# Substitutions in a nanobody against FtsE

The target is the bacterial cell division ATP-binding protein FtsE: MIRLADIHKVYPARRGSPAHPALKGISLEVGKGEIFGIIGRSGAGKSTLLRCINLLETPSSGTVTVDGTDVTALARRDLPLFRRRLGMVFQHFNLLSSRTVYDNVALPLELAGAGKAEIARAIDPLLPLVGLEDKRDRYPAELSGGQKQRVGIARALASSPSVVLCDEVTSALDPETTRQILALLRDINARLGLTMVVITHEMKVVKALCDRVAVMDQGAIVEEGPVSSLFAAPRHETTRSLLADEFIDLPIREAVHA

The starting binder is a nanobody (VHH): ELQLVESGGGLVQAGGSLTVSCAASGSISDFRKMGWSRQAPGKERELVAEINSIGLTYYADTVKGRFTISRDNAKNTLYLQMNSLKPEDTAMYYCAAEPYGVPLGRGYDYWGQGTQVTVSG

Predicted complex (target, then binder):
């Protein structure tokens, strides 16, 4: 479970620019086993919020709780050990071109000091899980974009995280590959009960993947709830605008009945 | 302090089945992985089965297809179902756990006292 309580983030004023309040009192909860979406337009604060959740940014005020631990209270030396509870999947893959598929997936465990036997036990079931058992010894240059993202997903799971953070993971992919990656993430969640937070600007990703969603605008949550409710009865103009951009049918305005 | 307490060991005939369990004094959802190891007299302790926090499992070759590891987070309990038991499975069986937030490569951090499984015949 992830809980954010009244998270503010203000970047200090600099030459020619006033202080920038990137996050303006964010409160939300992500349940265990839930796929929670965070959607909004560019500049809405999604990336700043993600960095507060993955402990790369310290909020100006408020608390972040992950799996019952107040991570905003952790000593700086303890943060790297706690980050192992968080898996990250990136838009642009971030694979090492000089390493095989297996070595890229194993990297988080290597960096944490795990021995070869522990790495093999952790990685061997991950490659079949993401459909890459035939690609173990291949290099990133030999892979499609979808295969690279599958390596990134397996790598995110290598340390047995409590939650996986997906940052625009389909935005660099064509529509067919997008559908395959979304189906894979749904399957992983269904089979493993894995908690996921999904950052996206696309309502189609929210509809295909998420259980609940928060809509962000200018550093604030403007609407939140079950995906089915948000699509059926959007309440905030930002939500309606995001739905309209995706050509999603909205309820026809009630006709005057005679 | 976290404690792990095994139970369910005993004497069983070759070909029989037995379930051992491990009760934890705290939440097992805080562990990155848990496992069962065994030690026969005069032998080194060997890892038998392991389950990580996302449910992926490992089994030693000597027990694949016969043993099943599982956990119940609501009961804070780890299980090992042992079927088709052989005299070679006779050993002290230990529950072990590795929490999040500790350095890797050190093995399991917490161990139970063990439960004896004896397979006759």
């Amino acid at each position: 479970m992830i809980r954010l309580a009244d998270i503010h983030k203000v970047y200090p004023a600099r030459r020619g620019s006033p202080a920038h309040p990137a996050l303006k009192g964010i409160s939300l909860e992500v349940g265990k086993g839930e796929i929670f979406g965070i959607i909004g337009r560019s500049g809405a604060g999604k990336s700043t919020l993600l960095r507060c959740i993955n402990l790369l940014e310290t909020p100006s005020s408020g608390t972040v709780t992950v799996d019952g631990t107040d991570v905003t209270a952790l000593a700086r030396r303890d943060l790297p050990l706690f980050r192992r509870r968080l898996g990250m999947v990136f838009q642009h893959f971030n694979l090492l071109s000089s390493r095989t598929v297996y070595d890229n997936v194993a990297l988080p465990l290597e960096l944490a000091g795990a021995g070869k036997a522990e790495i093999a036990r952790a990685i061997d079931p991950l490659l079949p899980l993401v459909g890459l058992e035939d690609k173990r010894d291949r290099y990133p240059a030999e892979l499609s974009g979808g295969q690279k993202q599958r390596v990134g997903i397996a790598r995110a799971l290598a340390s047995s995280p409590s939650v996986v953070l997906c940052d625009e993971v389909t935005s660099a992919l064509d529509p067919e590959t997008t559908r395959q990656i979304l189906a894979l993430l749904r399957d992983i969640n269904a089979r493993l009960g894995l908690t996921m937070v999904v950052i996206t600007h696309e309502m189609k990703v929210v509809k295909a993947l998420c259980d609940r969603v928060a809509v962000m605008d200018q550093g604030a949550i403007v609407e939140e709830g079950p995906v089915s409710s948000l699509f059926a009865a959007p309440r905030h103009e930002t939500t309606r605008s995001l739905l309209a951009d995706e050509f999603i049918d909205l309820p026809i305005r009630e006709a005057v009945h005679a | 302090e976290l404690q792990l307490v095994e139970s369910g060991g005993g004497l069983v005939q070759a070909g029989g089945s037995l379930t051992v369990s491990c009760a934890a004094s705290g939440s097992i959802s805080d562990f990155r992985k848990m496992g069962w190891s065994r030690q026969a007299p005069g032998k080194e302790r060997e890892l038998v089965a392991e389950i990580n926090s996302i449910g992926l499992t490992y089994y030693a070759d000597t027990v694949k297809g016969r043993f099943t590891i599982s956990r119940d987070n609501a009961k804070n309990t780890l299980y090992l179902q042992m079927n088709s038991l052989k005299p070679e499975d006779t050993a002290m069986y230990y529950c072990a756990a590795e929490p999040y937030g500790v350095p890797l490569g050190r093995g399991y951090d917490y161990w139970g006292q063990g439960t004896q499984v004896t397979v006759s015949g």

The site on FtsE is largely helical. Its helices supply the charged residues Arg84, Arg85, Glu118, Arg121 and Asp124, along with nonpolar ones such as Ala122, Pro125, Leu126 and Leu129. Its loops add Gly113 to Gly115 and Ser159 to Pro161.

All structures and binding effects here come from computation, not from measurement. Each mutant is made from, and compared with, the baseline, meaning the best design so far. Numbering is sequential along each chain and follows no antibody scheme.

## Leu104Ser

What happens when a leucine in the binder's CDR3 becomes a small, polar serine?

The mutant is a far poorer predicted binder, and the starting design remains the baseline. Leu104 rests against target Ala112 and Ala114, whereas the serine version cannot be placed reliably on FtsE. These alanines probably favor a nonpolar partner large enough to cover them.

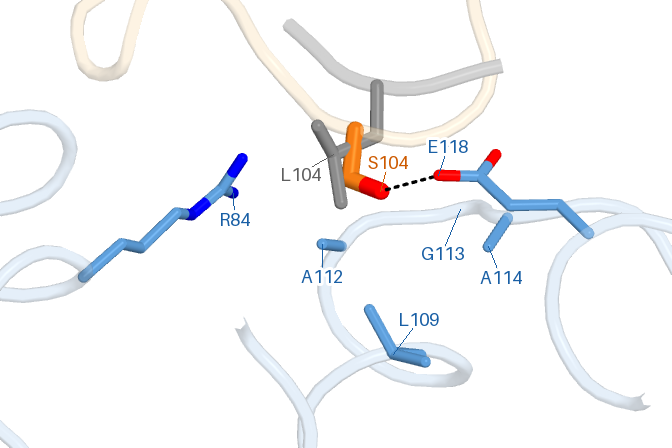
Leu104Ser near target Ala112 and Ala114, with the old side chain in gray, the new one in orange and target residues in blue. The close-ups each come from a single predicted structure, whose polar contacts are dashed; the description keeps to bonds found in a majority of the models.

## Ser29Arg

Does a long, positive side chain at this CDR1 position make a difference?

The prediction is essentially unchanged, so the substitution is not kept. Binder Ser29 only grazes target Lys32, and arginine puts a like charge near that lysine. The position may be peripheral enough for a flexible side chain to avoid serious repulsion.

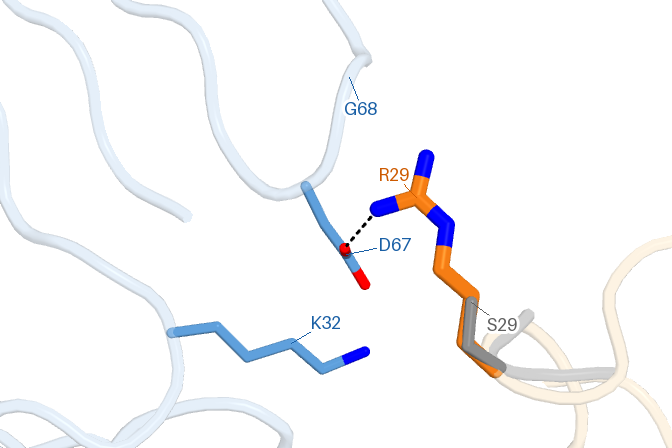
Ser29Arg with target Lys32, Asp67 and Gly68.

## Gly101Pro

How does the design fare when a flexible CDR3 glycine gives way to proline?

It comes out behind in the prediction, and glycine stays. Binder Gly101 makes marginal contact with target Leu81, while proline brushes both Leu81 and Arg85. These light contacts do not explain the loss, though proline might restrict a backbone shape that the loop needs.

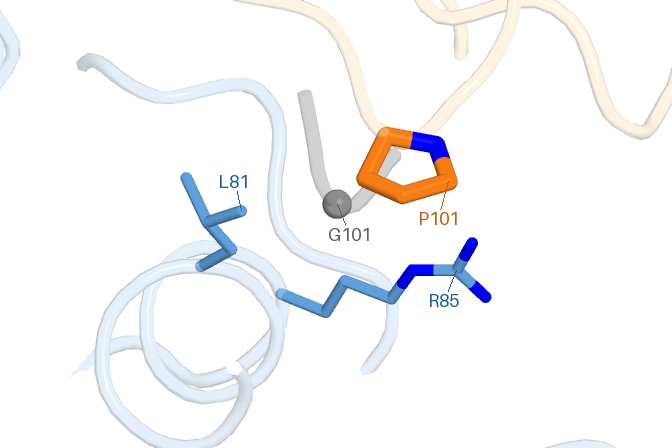
Gly101Pro with target Leu81 and Arg85.

## Glu50Trp

What follows from trading an acidic CDR2 residue for a large aromatic one?

Predicted binding is much poorer, and the baseline stands. Binder Glu50 forms a salt bridge with target Arg121, and with tryptophan no dependable complex emerges. The lost charge pairing is a likely cause, and the bulky ring may also crowd the interface.

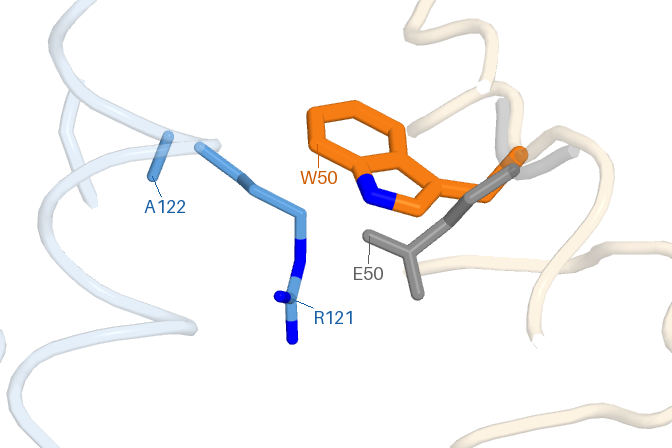
Glu50Trp with target Arg121 and Ala122.

## Ser53Ile

How does isoleucine compare with serine at this CDR2 position?

It falls far behind in the prediction and is dropped. Binder Ser53 makes a hydrogen bond to the backbone of target Ser160, but the mutant's placement is uncertain. Isoleucine has no hydroxyl to offer, and its branched hydrocarbon probably sits badly against polar backbone atoms.

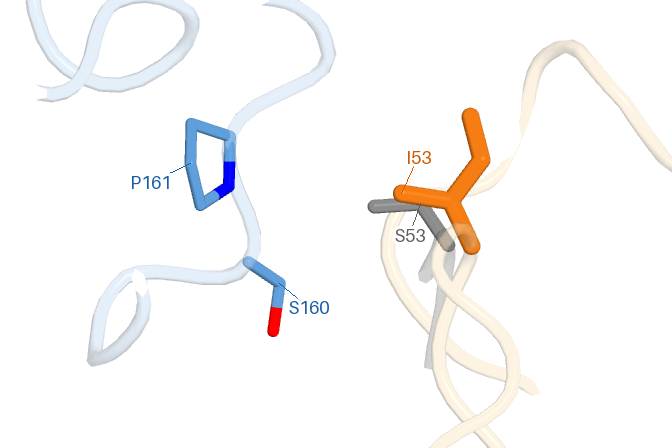
Ser53Ile with target Ser160 and Pro161.

## Asn52Phe

What is the effect of replacing the neighboring CDR2 asparagine with phenylalanine?

This mutant is a better predicted binder and becomes the baseline. Binder Asn52 lies against target Ser160 and hydrogen bonds to it. Phenylalanine instead meets target Arg121 and Ala122, while binder Ile54 loses its contact with target Leu157. A ring suits alanine's methyl group and arginine's long side chain, and that packing appears to outweigh what is given up.

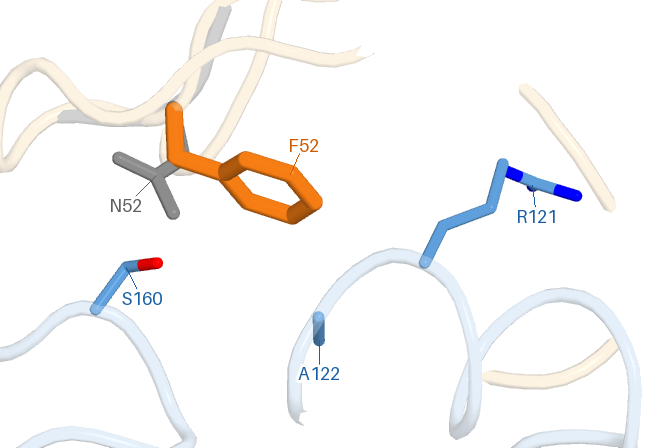
Asn52Phe with target Arg121, Ala122 and Ser160.

## Leu56Lys

With Phe52 in place, what does lysine do in place of a CDR2 leucine?

It makes a far poorer predicted binder, so leucine is retained. Binder Leu56 nestles against target Pro125 and Leu126, and the lysine mutant has no convincing bound arrangement. This nonpolar patch presumably offers a charged group nothing in return for the water it must shed.

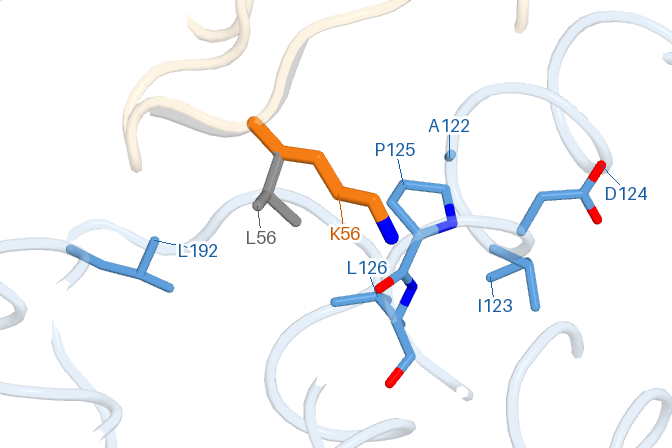
Leu56Lys laid onto the earlier design's pose, with target Asp124, Pro125 and Leu126.

## Lys33Tyr

How does the binder respond when a CDR1 lysine becomes tyrosine?

The mutant comes out far behind in the prediction and is set aside. Binder Lys33 forms a salt bridge with target Glu118, although it also lies near the positive target Arg121. Tyrosine removes both the attraction and the possible repulsion, and the complex is no longer modelled reliably. The salt bridge seems to matter more, though the ring may also fit poorly.

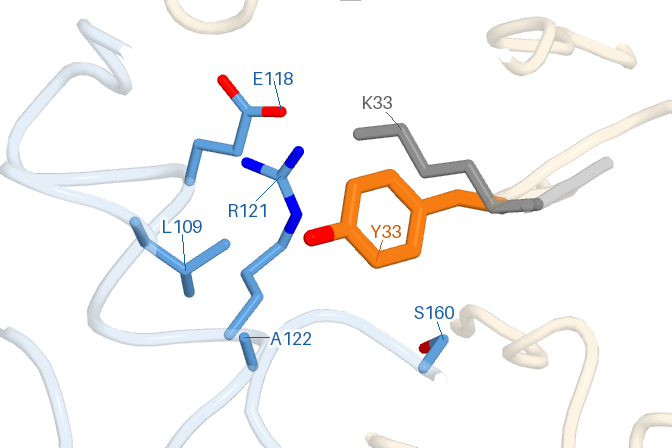
Lys33Tyr with target Glu118 and Arg121.

## Leu104Gly

What if the CDR3 leucine loses its side chain altogether?

The result is a poorer predicted binder, and Leu104 stays. In this baseline, the leucine touches target Ala112 and Ala114, and its backbone hydrogen bonds to that of Ala112. Glycine keeps the bond but loses the packing, and a new salt bridge from binder Asp30 to target Arg85 does not make up the difference.

Both glycine and serine point to the value of nonpolar bulk here. They are tested on different baselines, so the sizes of their losses are not directly comparable.

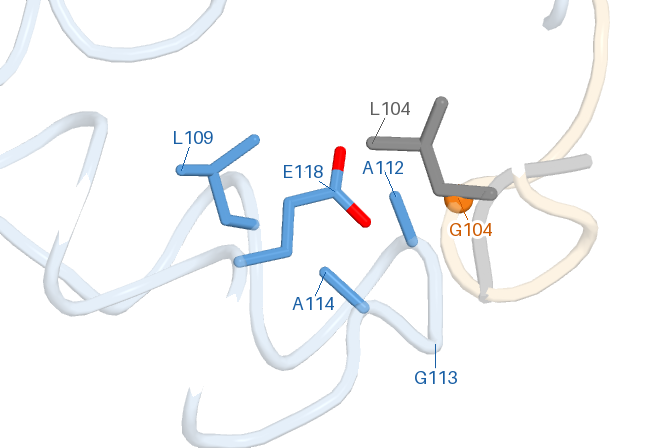
Leu104Gly with target Ala112, Gly113 and Ala114.

## Tyr58Asp

Where does a short, acidic replacement for this CDR2 tyrosine leave the design?

It ends up far behind in the prediction, and the baseline is unchanged. Binder Tyr58 leans against target Arg121. Aspartate could in principle pair with that arginine, yet the mutant finds no reliable position on FtsE. The ring's broad surface is probably worth more here than an opposite charge.

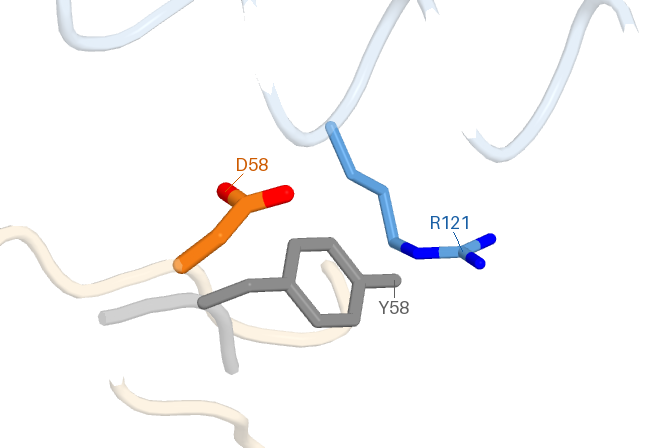
Tyr58Asp with target Arg121.

## Glu98Trp

What comes of exchanging a CDR3 glutamate for tryptophan?

A much poorer predicted binder results, so glutamate remains. Binder Glu98 sits close to target Glu118, an apparently unfavorable pairing, but replacing it leaves the binding mode uncertain. The contacts do not account for this. Tryptophan may be too large, or the glutamate may help to shape the binder's own loops.

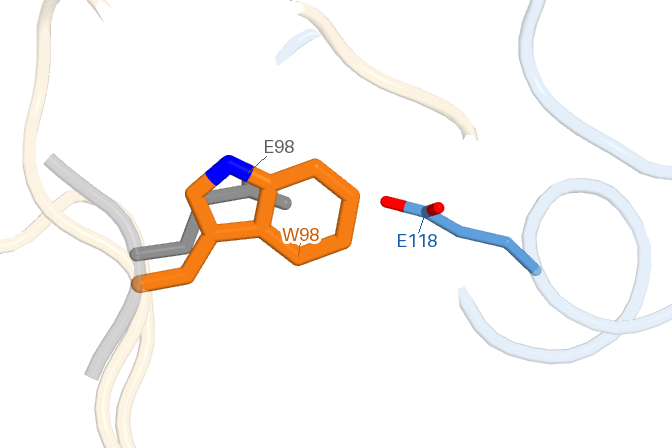
Glu98Trp with target Glu118.

## Tyr58Glu

How does glutamate, which reaches farther than aspartate, fare at CDR2 position 58?

The prediction puts it far behind the baseline, and it is discarded. The tyrosine ring that meets target Arg121 is gone, and again no trustworthy complex appears. With both acids faring badly, short reach is a less likely explanation than lost aromatic surface or an unwelcome charge.

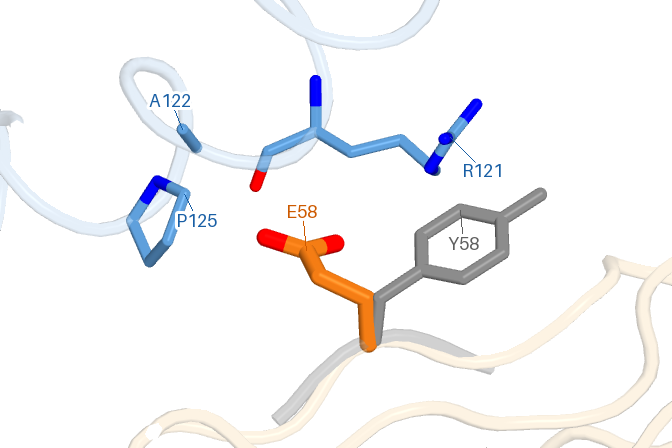
Tyr58Glu laid onto the earlier design's pose, with target Arg121, Ala122 and Pro125.

## Tyr58Trp

And how does tryptophan fare at the same position?

It comes out ahead in the prediction and joins Phe52 in the baseline. Like tyrosine, it lies against target Arg121. Elsewhere, binder Leu56 now reaches target Leu129, and the backbone of binder Gly105 gains a hydrogen bond to target Glu118. Taken together, the substitutions at position 58 suggest a preference for an aromatic face, which can interact well with arginine's flat, positive end.

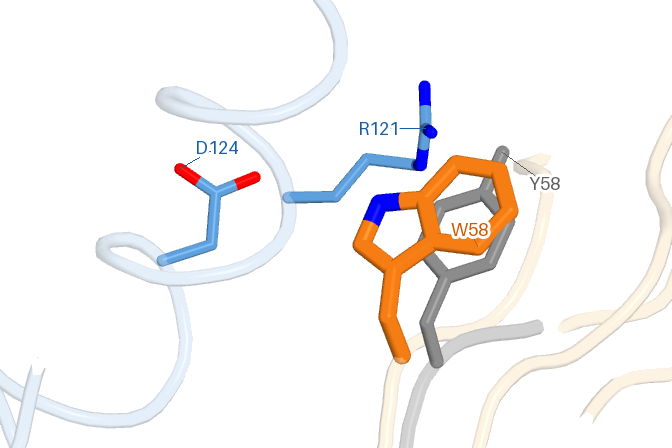
Tyr58Trp with target Arg121 and Asp124.

## Tyr100Asp

What does swapping tyrosine for aspartate do in CDR3?

It yields a better predicted binder and is carried forward. Binder Tyr100 contacts target Arg85 and hydrogen bonds to the backbone of target Ser160. Aspartate gives up that bond but stays against Arg85 and forms a salt bridge with it, which plausibly drives the gain.

Other contacts shift too. Binder Trp58 now meets target Asp124 and binder Leu104 meets target Arg84, while the bond from binder Gly105 to target Glu118 disappears.

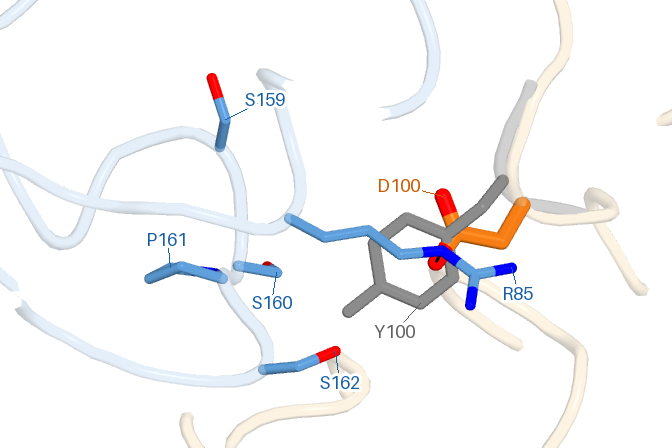
Tyr100Asp with target Arg85, Ser159, Ser160 and Pro161.

## Asn52Phe + Tyr58Trp + Tyr100Asp

The best design overall has this sequence: ELQLVESGGGLVQAGGSLTVSCAASGSISDFRKMGWSRQAPGKERELVAEIFSIGLTWYADTVKGRFTISRDNAKNTLYLQMNSLKPEDTAMYYCAAEPDGVPLGRGYDYWGQGTQVTVSG

It is a far better predicted binder than the starting nanobody, and its interface is modelled with confidence.

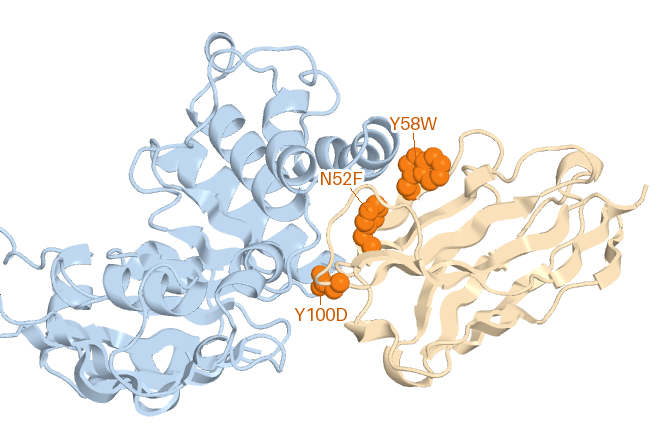
The whole final complex, with the target in pale blue, the binder in pale orange and the side chains of Asn52Phe + Tyr58Trp + Tyr100Asp as orange spheres.

## What FtsE wants from a binder

The predictions favor opposite charges at particular places: binder Lys33 and Arg32 with target Glu118, binder Glu50 with target Arg121, and binder Asp100 with target Arg85. They also favor aromatic rings in CDR2, with Phe52 against target Ala122 and Trp58 against target Arg121 and Asp124. A nearby arginine does not by itself call for an acid, since replacing tyrosine with aspartate helps predicted binding at position 100 and greatly harms it at 58.

Nonpolar side chains are preferred at binder position 56, facing target Pro125, Leu126 and Leu129, and at 104, facing target Ala112 and Ala114. At binder position 53, the predictions favor a small hydrogen-bonding residue beside the backbone of target Ser160.

The binder changes they argue against are shrinking Leu104, putting lysine at 56 or an acid at 58, stiffening Gly101 with proline, and placing bulky hydrophobic or aromatic residues at 33, 50, 53 or 98.